Scientist: An arginine on the target lies against both CDR2 and CDR3 of this nanobody. The target is a putative bacterial endonuclease, possibly one domain of it, and numbering runs sequentially along each chain, without an antibody scheme.

Target: MFYVYILKSEKDGNLYTGYTNNLKRRIEEHNSGKSTSTKLRKPFELIYYEAYKLREDATHREKMLKEHGRSLGGLKRRISKSLKS

Starting nanobody: QVQLVESGGGLVQPGGSLRLSCVASGFEGILKDQISMGWFRQAPGKEREGLSLISLNEEGRTSYSDSVKGRFTISRDNAKNTVYLQMNSLKPEDTAVYYCVAYVNGLNPEPDYWGQGTQVTVSS

Structure prediction before any mutation:
Amino acid sequence: MFYVYILKSEKDGNLYTGYTNNLKRRIEEHNSGKSTSTKLRKPFELIYYEAYKLREDATHREKMLKEHGRSLGGLKRRISKSLKS
Amino acid sequence: QVQLVESGGGLVQPGGSLRLSCVASGFEGILKDQISMGWFRQAPGKEREGLSLISLNEEGRTSYSDSVKGRFTISRDNAKNTVYLQMNSLKPEDTAVYYCVAYVNGLNPEPDYWGQGTQVTVSS
Repeated sequence: MFYVYILKSEKDGNLYTGYTNNLKRRIEEHNSGKSTSTKLRKPFELIYYEAYKLREDATHREKMLKEHGRSLGGLKRRISKSLKS
Repeated sequence: QVQLVESGGGLVQPGGSLRLSCVASGFEGILKDQISMGWFRQAPGKEREGLSLISLNEEGRTSYSDSVKGRFTISRDNAKNTVYLQMNSLKPEDTAVYYCVAYVNGLNPEPDYWGQGTQVTVSS
């Protein structure tokens, strides 16, 4: 399975979209970064994910969420309570 | 295309202050609540160092590296697509090229966009 996921940065409050075939490991990698660049935005909290059988469907969805504000806007309305926690 | 243009660099004495500006363009179609902007620097012979970020969302949270916390202040003017870095109590070790950067809904460790850089030199 291929996952498209949304993280919320506890430091900036923004949402970030990613794609992976191993969700747990990838989130751990985002939160374990020691460079000054990763320290400015971590920790990240998993808010939402979707699973796709085919990688191409996952990468298309990731692109839509990253590049098209209407796609992410619609998702934010559907998960509004999760965004506020 | 996204472009980031820095200004305000220069030569300053130790203990002095400087204010950097970064004007952004090319964010059409990107919601501001998906953007964090800020500043990295690179001193001669050193790795690039992240200094500060500010979210362009309504809340506008800020973060700072330990090396500059308390001396540098990031701020923004969303109407002008501009981010500022007020640098106070400057030290010779702050001498570096300062880069405006942006993260746009991406999880890479490196910023998605970089300006060309502006030199800051702290010397007596």

Colleague: That is the target's Arg41. All structures and outcomes here are predicted by models, with no experimental test.

Scientist: What does leucine 107 to glycine do, in the binder's CDR3?

Colleague: It is predicted to impair binding. Leu107 nestles among the target's Tyr5, Leu7, Tyr16, His30 and Phe44, while glycine only grazes Tyr16 and Thr17. The binder's Gly106 also loses its backbone hydrogen bond to target Arg41. Emptying that largely aromatic pocket probably explains the cost.

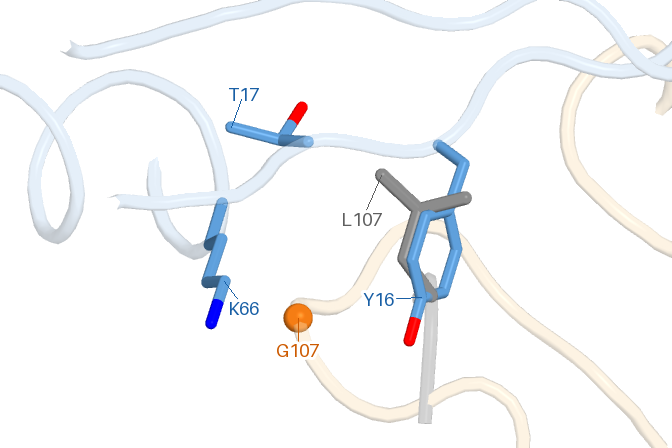
Leucine 107 to glycine, with the old binder overlaid on the new pose, the old side chain gray, the new residue orange, and target Tyr16, Thr17 and Lys66 blue. The close-ups each come from a single predicted structure, whose polar contacts are dashed; the text counts only contacts that most of the models share.

Scientist: And asparagine 105 to serine, in the same loop?

Colleague: That is predicted to improve binding, and becomes the running best. Asparagine hydrogen-bonds to target Thr17 and Leu65; serine pairs backbone to backbone with Thr17 and still touches Lys66. The smaller residue may let the binder settle closer, since CDR1 gains contacts with target Leu15, Gly69 and Leu72.

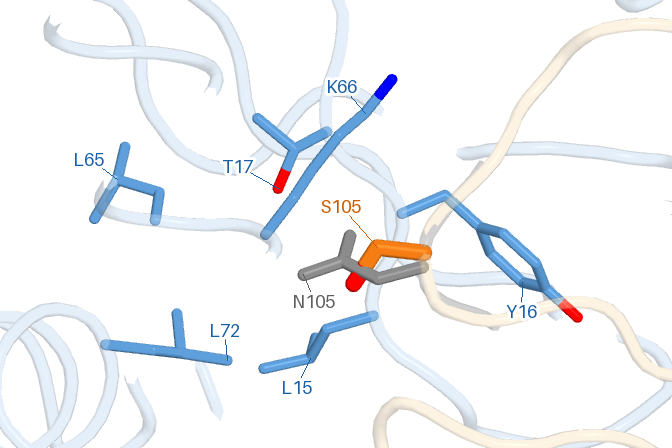
Asparagine 105 to serine, near target Thr17, Leu65 and Lys66.

Scientist: What about serine 105 to threonine with leucine 107 to glycine?

Colleague: This design is far inferior by the score. No reliable bound arrangement emerges. Losing leucine's pocket contacts plausibly contributes, but threonine's own effect is not isolated.

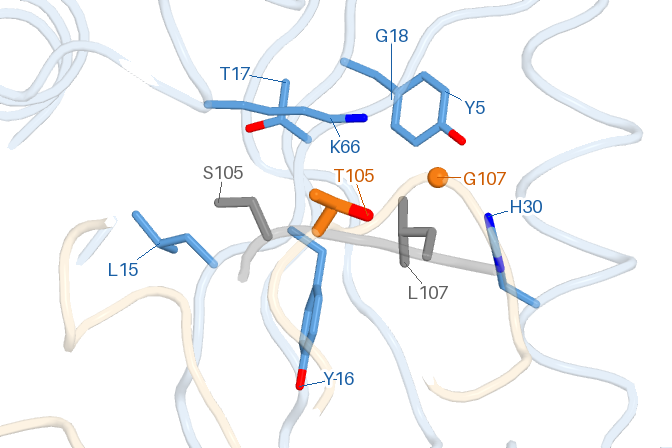
Serine 105 to threonine and leucine 107 to glycine, near target Tyr16, Thr17 and His30.

Scientist: Isoleucine 35 to glutamate in CDR1, with asparagine 57 to aspartate in CDR2?

Colleague: The pair is predicted to be severely damaging, and the binder cannot be placed with confidence. Both original residues hydrogen-bond to target Asn14, and Asn57 also to the backbone of target Asp12. New negative charges near that aspartate may be repelled, though either mutation could be responsible.

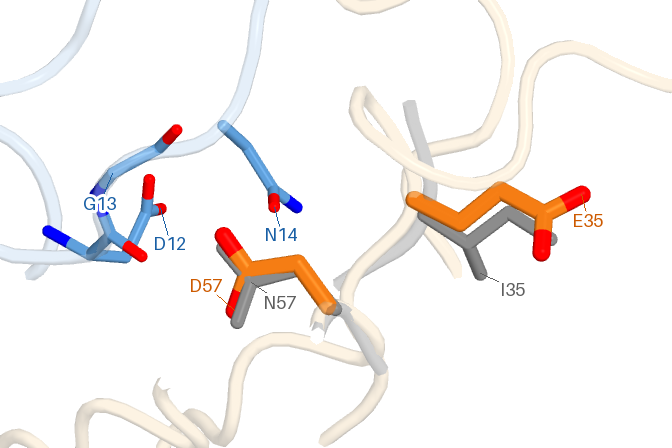
Isoleucine 35 to glutamate and asparagine 57 to aspartate, overlaid on the earlier pose beside target Asp12 and Asn14.

Scientist: How do tyrosine 103 to phenylalanine and asparagine 108 to glycine fare, in CDR3?

Colleague: Together they are predicted to be beneficial, and both are carried forward. Phe103 keeps tyrosine's contact with target Arg41 and adds Ser37, while Gly108 preserves the backbone hydrogen bond to Arg41. Dropping the hydroxyl may seat the ring better, or glycine may relax the loop.

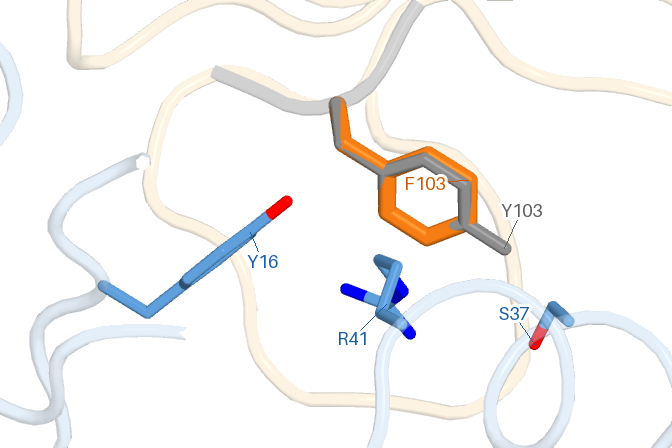
Tyrosine 103 to phenylalanine, beside target Tyr16, Ser37 and Arg41.

Scientist: What happens with leucine 31 to proline, in CDR1?

Colleague: The design is predicted to bind far more weakly. Leucine rests on the target helix at Gly69 and Leu72, whereas proline just brushes Gly69. The binder's Gly29 and Gln34 also lose hydrogen bonds to the target backbone, suggesting that proline's rigid ring distorts the loop.

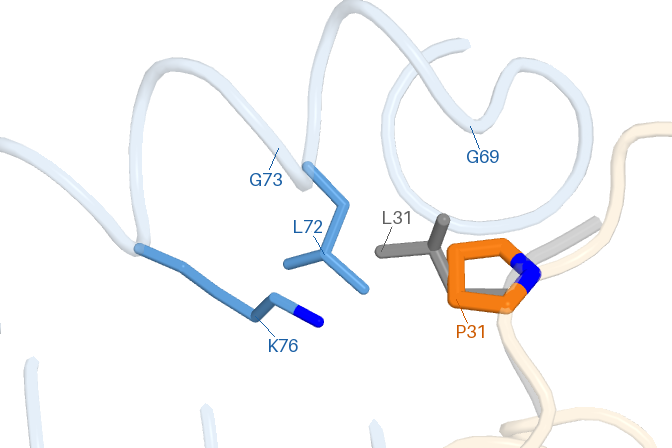
Leucine 31 to proline, facing target Gly69, Leu72, Gly73 and Lys76.

Scientist: And leucine 31 to proline together with glycine 106 to serine, in CDR3?

Colleague: That is predicted to be deleterious, though less so than proline alone. Proline again gives up target Leu72, while Ser106 keeps the backbone bond to target Arg41. A new hydrogen bond from the binder's Ser105 to target Thr17 may offset some of the loss.

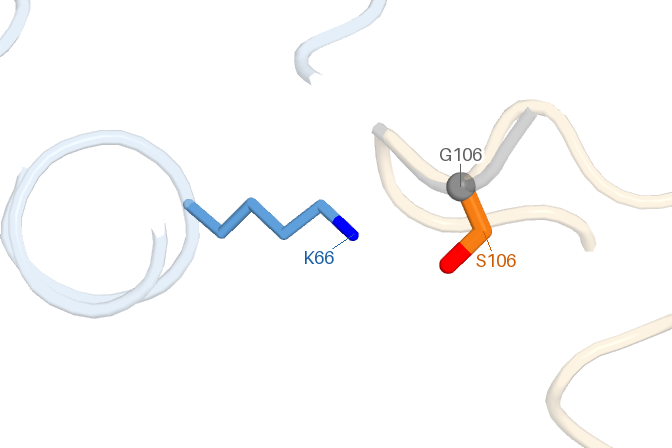
Glycine 106 to serine, near target Lys66.

Scientist: What about glycine 106 to alanine by itself?

Colleague: It is inferior by the score. The backbone bond to target Arg41 survives, and small shifts around target Lys11 and Asp12 offer no clear explanation. Perhaps this turn prefers glycine's flexibility.

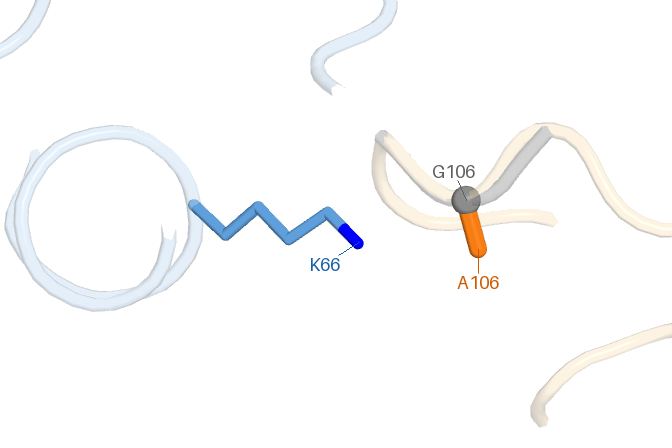
Glycine 106 to alanine, near target Lys66.

Scientist: In CDR2, asparagine 57 to tyrosine?

Colleague: It is predicted to impair binding greatly. Asparagine's hydrogen bonds to target Asp12 and Asn14 vanish, and tyrosine finds no lasting partner. More distant bonds to target Thr36, Leu65 and Gly69 go too. A compact amide seems to fit here where a bulky ring cannot.

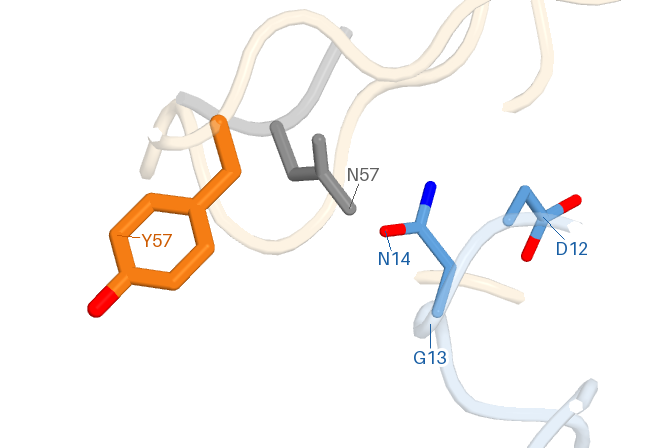
Asparagine 57 to tyrosine, beside target Asp12, Gly13 and Asn14.

Scientist: How about glutamine 34 to methionine in CDR1, with leucine 107 to isoleucine?

Colleague: This design is predicted to bind more weakly. Methionine touches target Lys66 and Leu72 but cannot reproduce glutamine's hydrogen bonds to the backbone of Leu65 and Lys66. Isoleucine stays in the pocket without reaching target Tyr5. Either loss could matter.

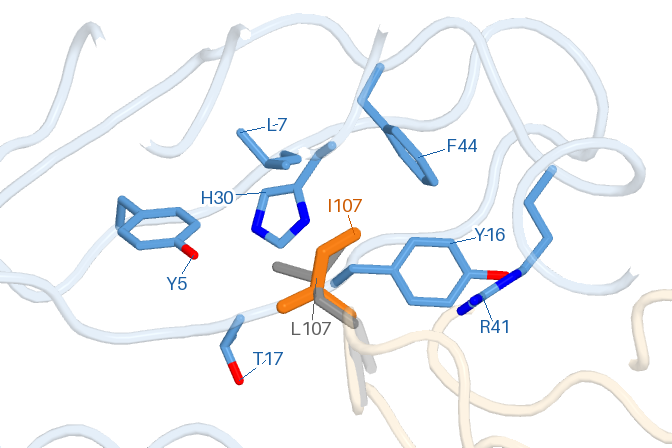
Leucine 107 to isoleucine, among target Tyr5, Leu7, Tyr16, His30 and Phe44.

Scientist: Leucine 31 to methionine, with phenylalanine 103 to aspartate?

Colleague: The combination is predicted to be highly deleterious. Its placement is too uncertain to read new contacts. Aspartate might seem a partner for target Arg41, but it removes the ring lying against that residue and Ser37. That is a plausible cause, although methionine also replaces a helix contact.

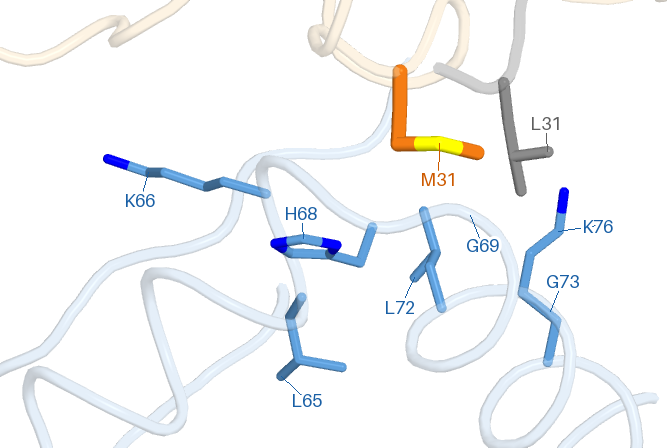
Leucine 31 to methionine, near target Gly69, Leu72 and Lys76.

Scientist: What does phenylalanine 103 to tryptophan do?

Colleague: By the score, it is far inferior. Tryptophan retains target Arg41 but loses Ser37, and the binder's Gln34 loses its bonds to the target backbone. The larger ring may nudge the whole binder out of position.

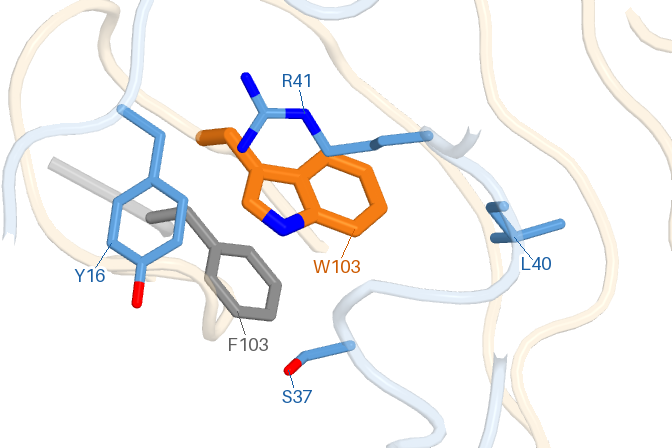
Phenylalanine 103 to tryptophan, beside target Ser37, Leu40 and Arg41.

Scientist: And phenylalanine 103 to tyrosine, with leucine 107 to glycine?

Colleague: Together they are predicted to be very damaging. Tyrosine stays against target Arg41 and hydrogen-bonds to the backbone of Ser37. Gly107 trades the pocket contacts for a backbone bond to target Arg26, and contacts with target Thr36 and Leu40 are lost elsewhere. The vacant pocket is the likelier culprit, though tyrosine may contribute.

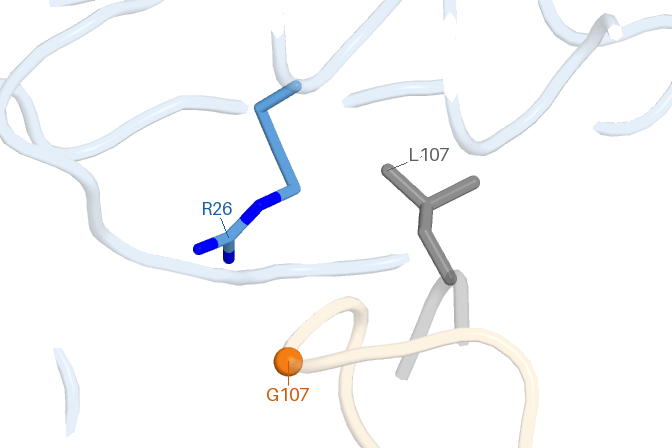
Leucine 107 to glycine near target Arg26, with the old binder overlaid on the new pose.

Scientist: Serine 55 to methionine in CDR2, with glycine 106 to alanine?

Colleague: Binding is predicted to be much weaker, with no dependable model of the complex. Ser55 hydrogen-bonds to target Asn14, and a long nonpolar chain may crowd that spot. Alanine, at the position bonded to target Arg41, is already unfavorable alone, so methionine cannot take all the blame.

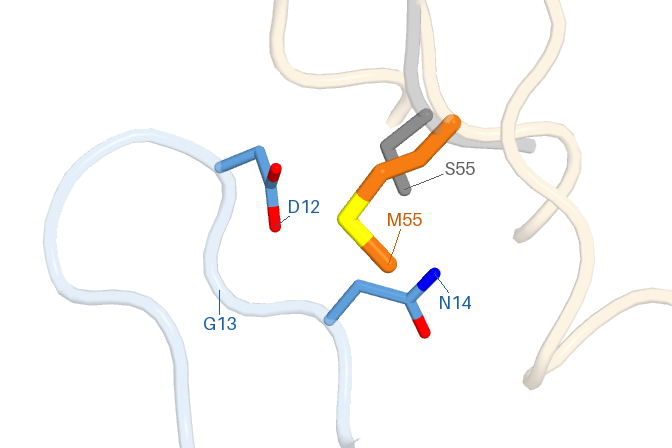
Serine 55 to methionine, beside target Asp12, Gly13 and Asn14.

Scientist: What about leucine 31 to tryptophan with leucine 107 to isoleucine?

Colleague: The pair is predicted to be advantageous, and becomes the running best. Trp31 keeps target Gly69 and Leu72, extends to Gly73 and Lys76, and hydrogen-bonds to the backbone of Gly69. Glycines leave a helix face open, which probably suits a broad, flat ring. Ile107 again holds the pocket except for target Tyr5. The contacts point to tryptophan, but neither mutation appears alone.

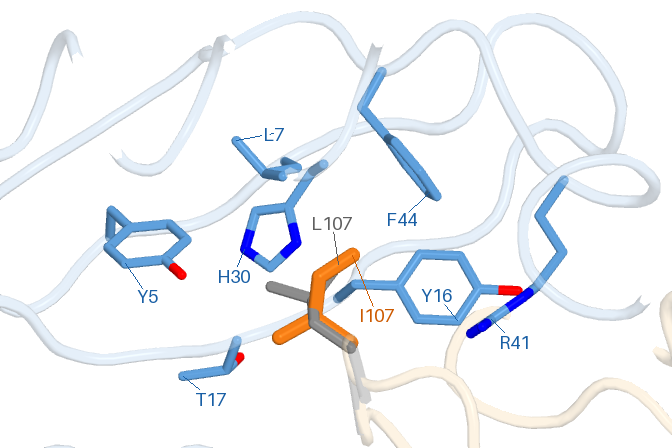
Leucine 107 to isoleucine, among target Leu7, Tyr16, His30 and Phe44.

Scientist: And phenylalanine 103 to leucine?

Colleague: It is predicted to impair binding sharply. Leucine scarcely reaches target Ser37 and Arg41, and the binder's Gly29 and Trp31 lose their hold on target Gly69. Phenylalanine's ring may therefore help position CDR1 as well.

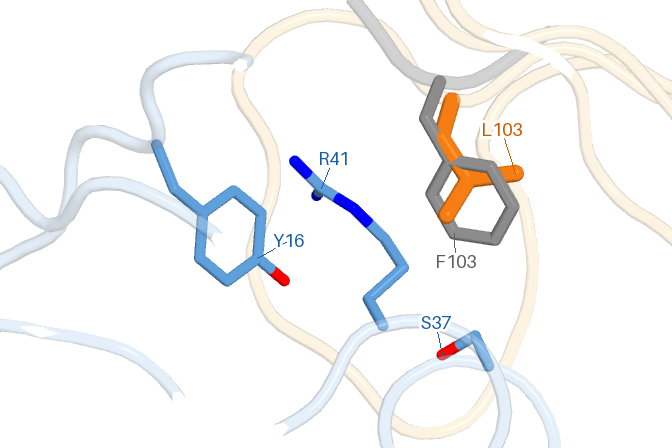
Phenylalanine 103 to leucine, beside target Tyr16, Ser37 and Arg41.

Scientist: Which design is best overall?

Colleague: The one carrying Trp31, Phe103, Ser105, Ile107 and Gly108. It is far superior to the start by the score, with a confidently predicted interface.

Its sequence is: QVQLVESGGGLVQPGGSLRLSCVASGFEGIWKDQISMGWFRQAPGKEREGLSLISLNEEGRTSYSDSVKGRFTISRDNAKNTVYLQMNSLKPEDTAVYYCVAFVSGIGPEPDYWGQGTQVTVSS

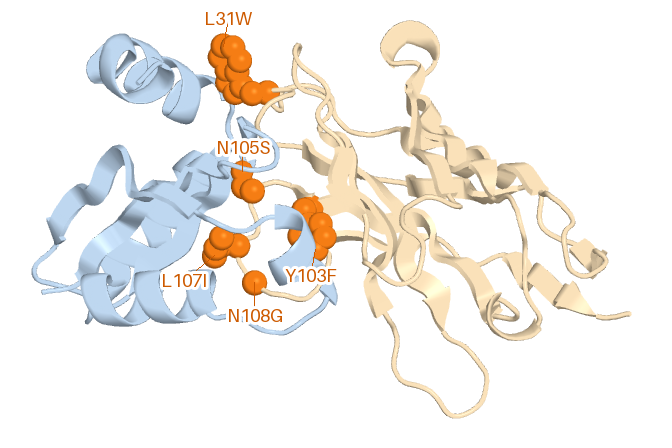
The whole final complex, with the target pale blue, the binder pale orange and side chains that differ from the start as orange spheres.

Scientist: So what does this target want from a binder?

Colleague: In CDR3, the predictions favor leucine or isoleucine at 107 to fill the pocket around target Tyr16 and Phe44, and phenylalanine at 103 against target Ser37 and Arg41. Around these they favor small residues, serine at 105 and glycine at 106 and possibly 108, whose backbones bond to target Thr17 and Arg41.

In CDR1, they favor a broad hydrophobic side chain at 31, apparently tryptophan, on the target helix, with Gln34 hydrogen-bonding nearby. The target's Asp12 and Asn14 appear best served by compact, neutral, polar partners: the binder's Ser36, Ser55 and Asn57.

They argue against glycine at 107, proline at 31, alanine at 106, tyrosine at 57, and leucine or tryptophan at 103. On evidence from paired mutations only, they also discourage acidic residues at 35, 57 and 103, and methionine at 34 or 55.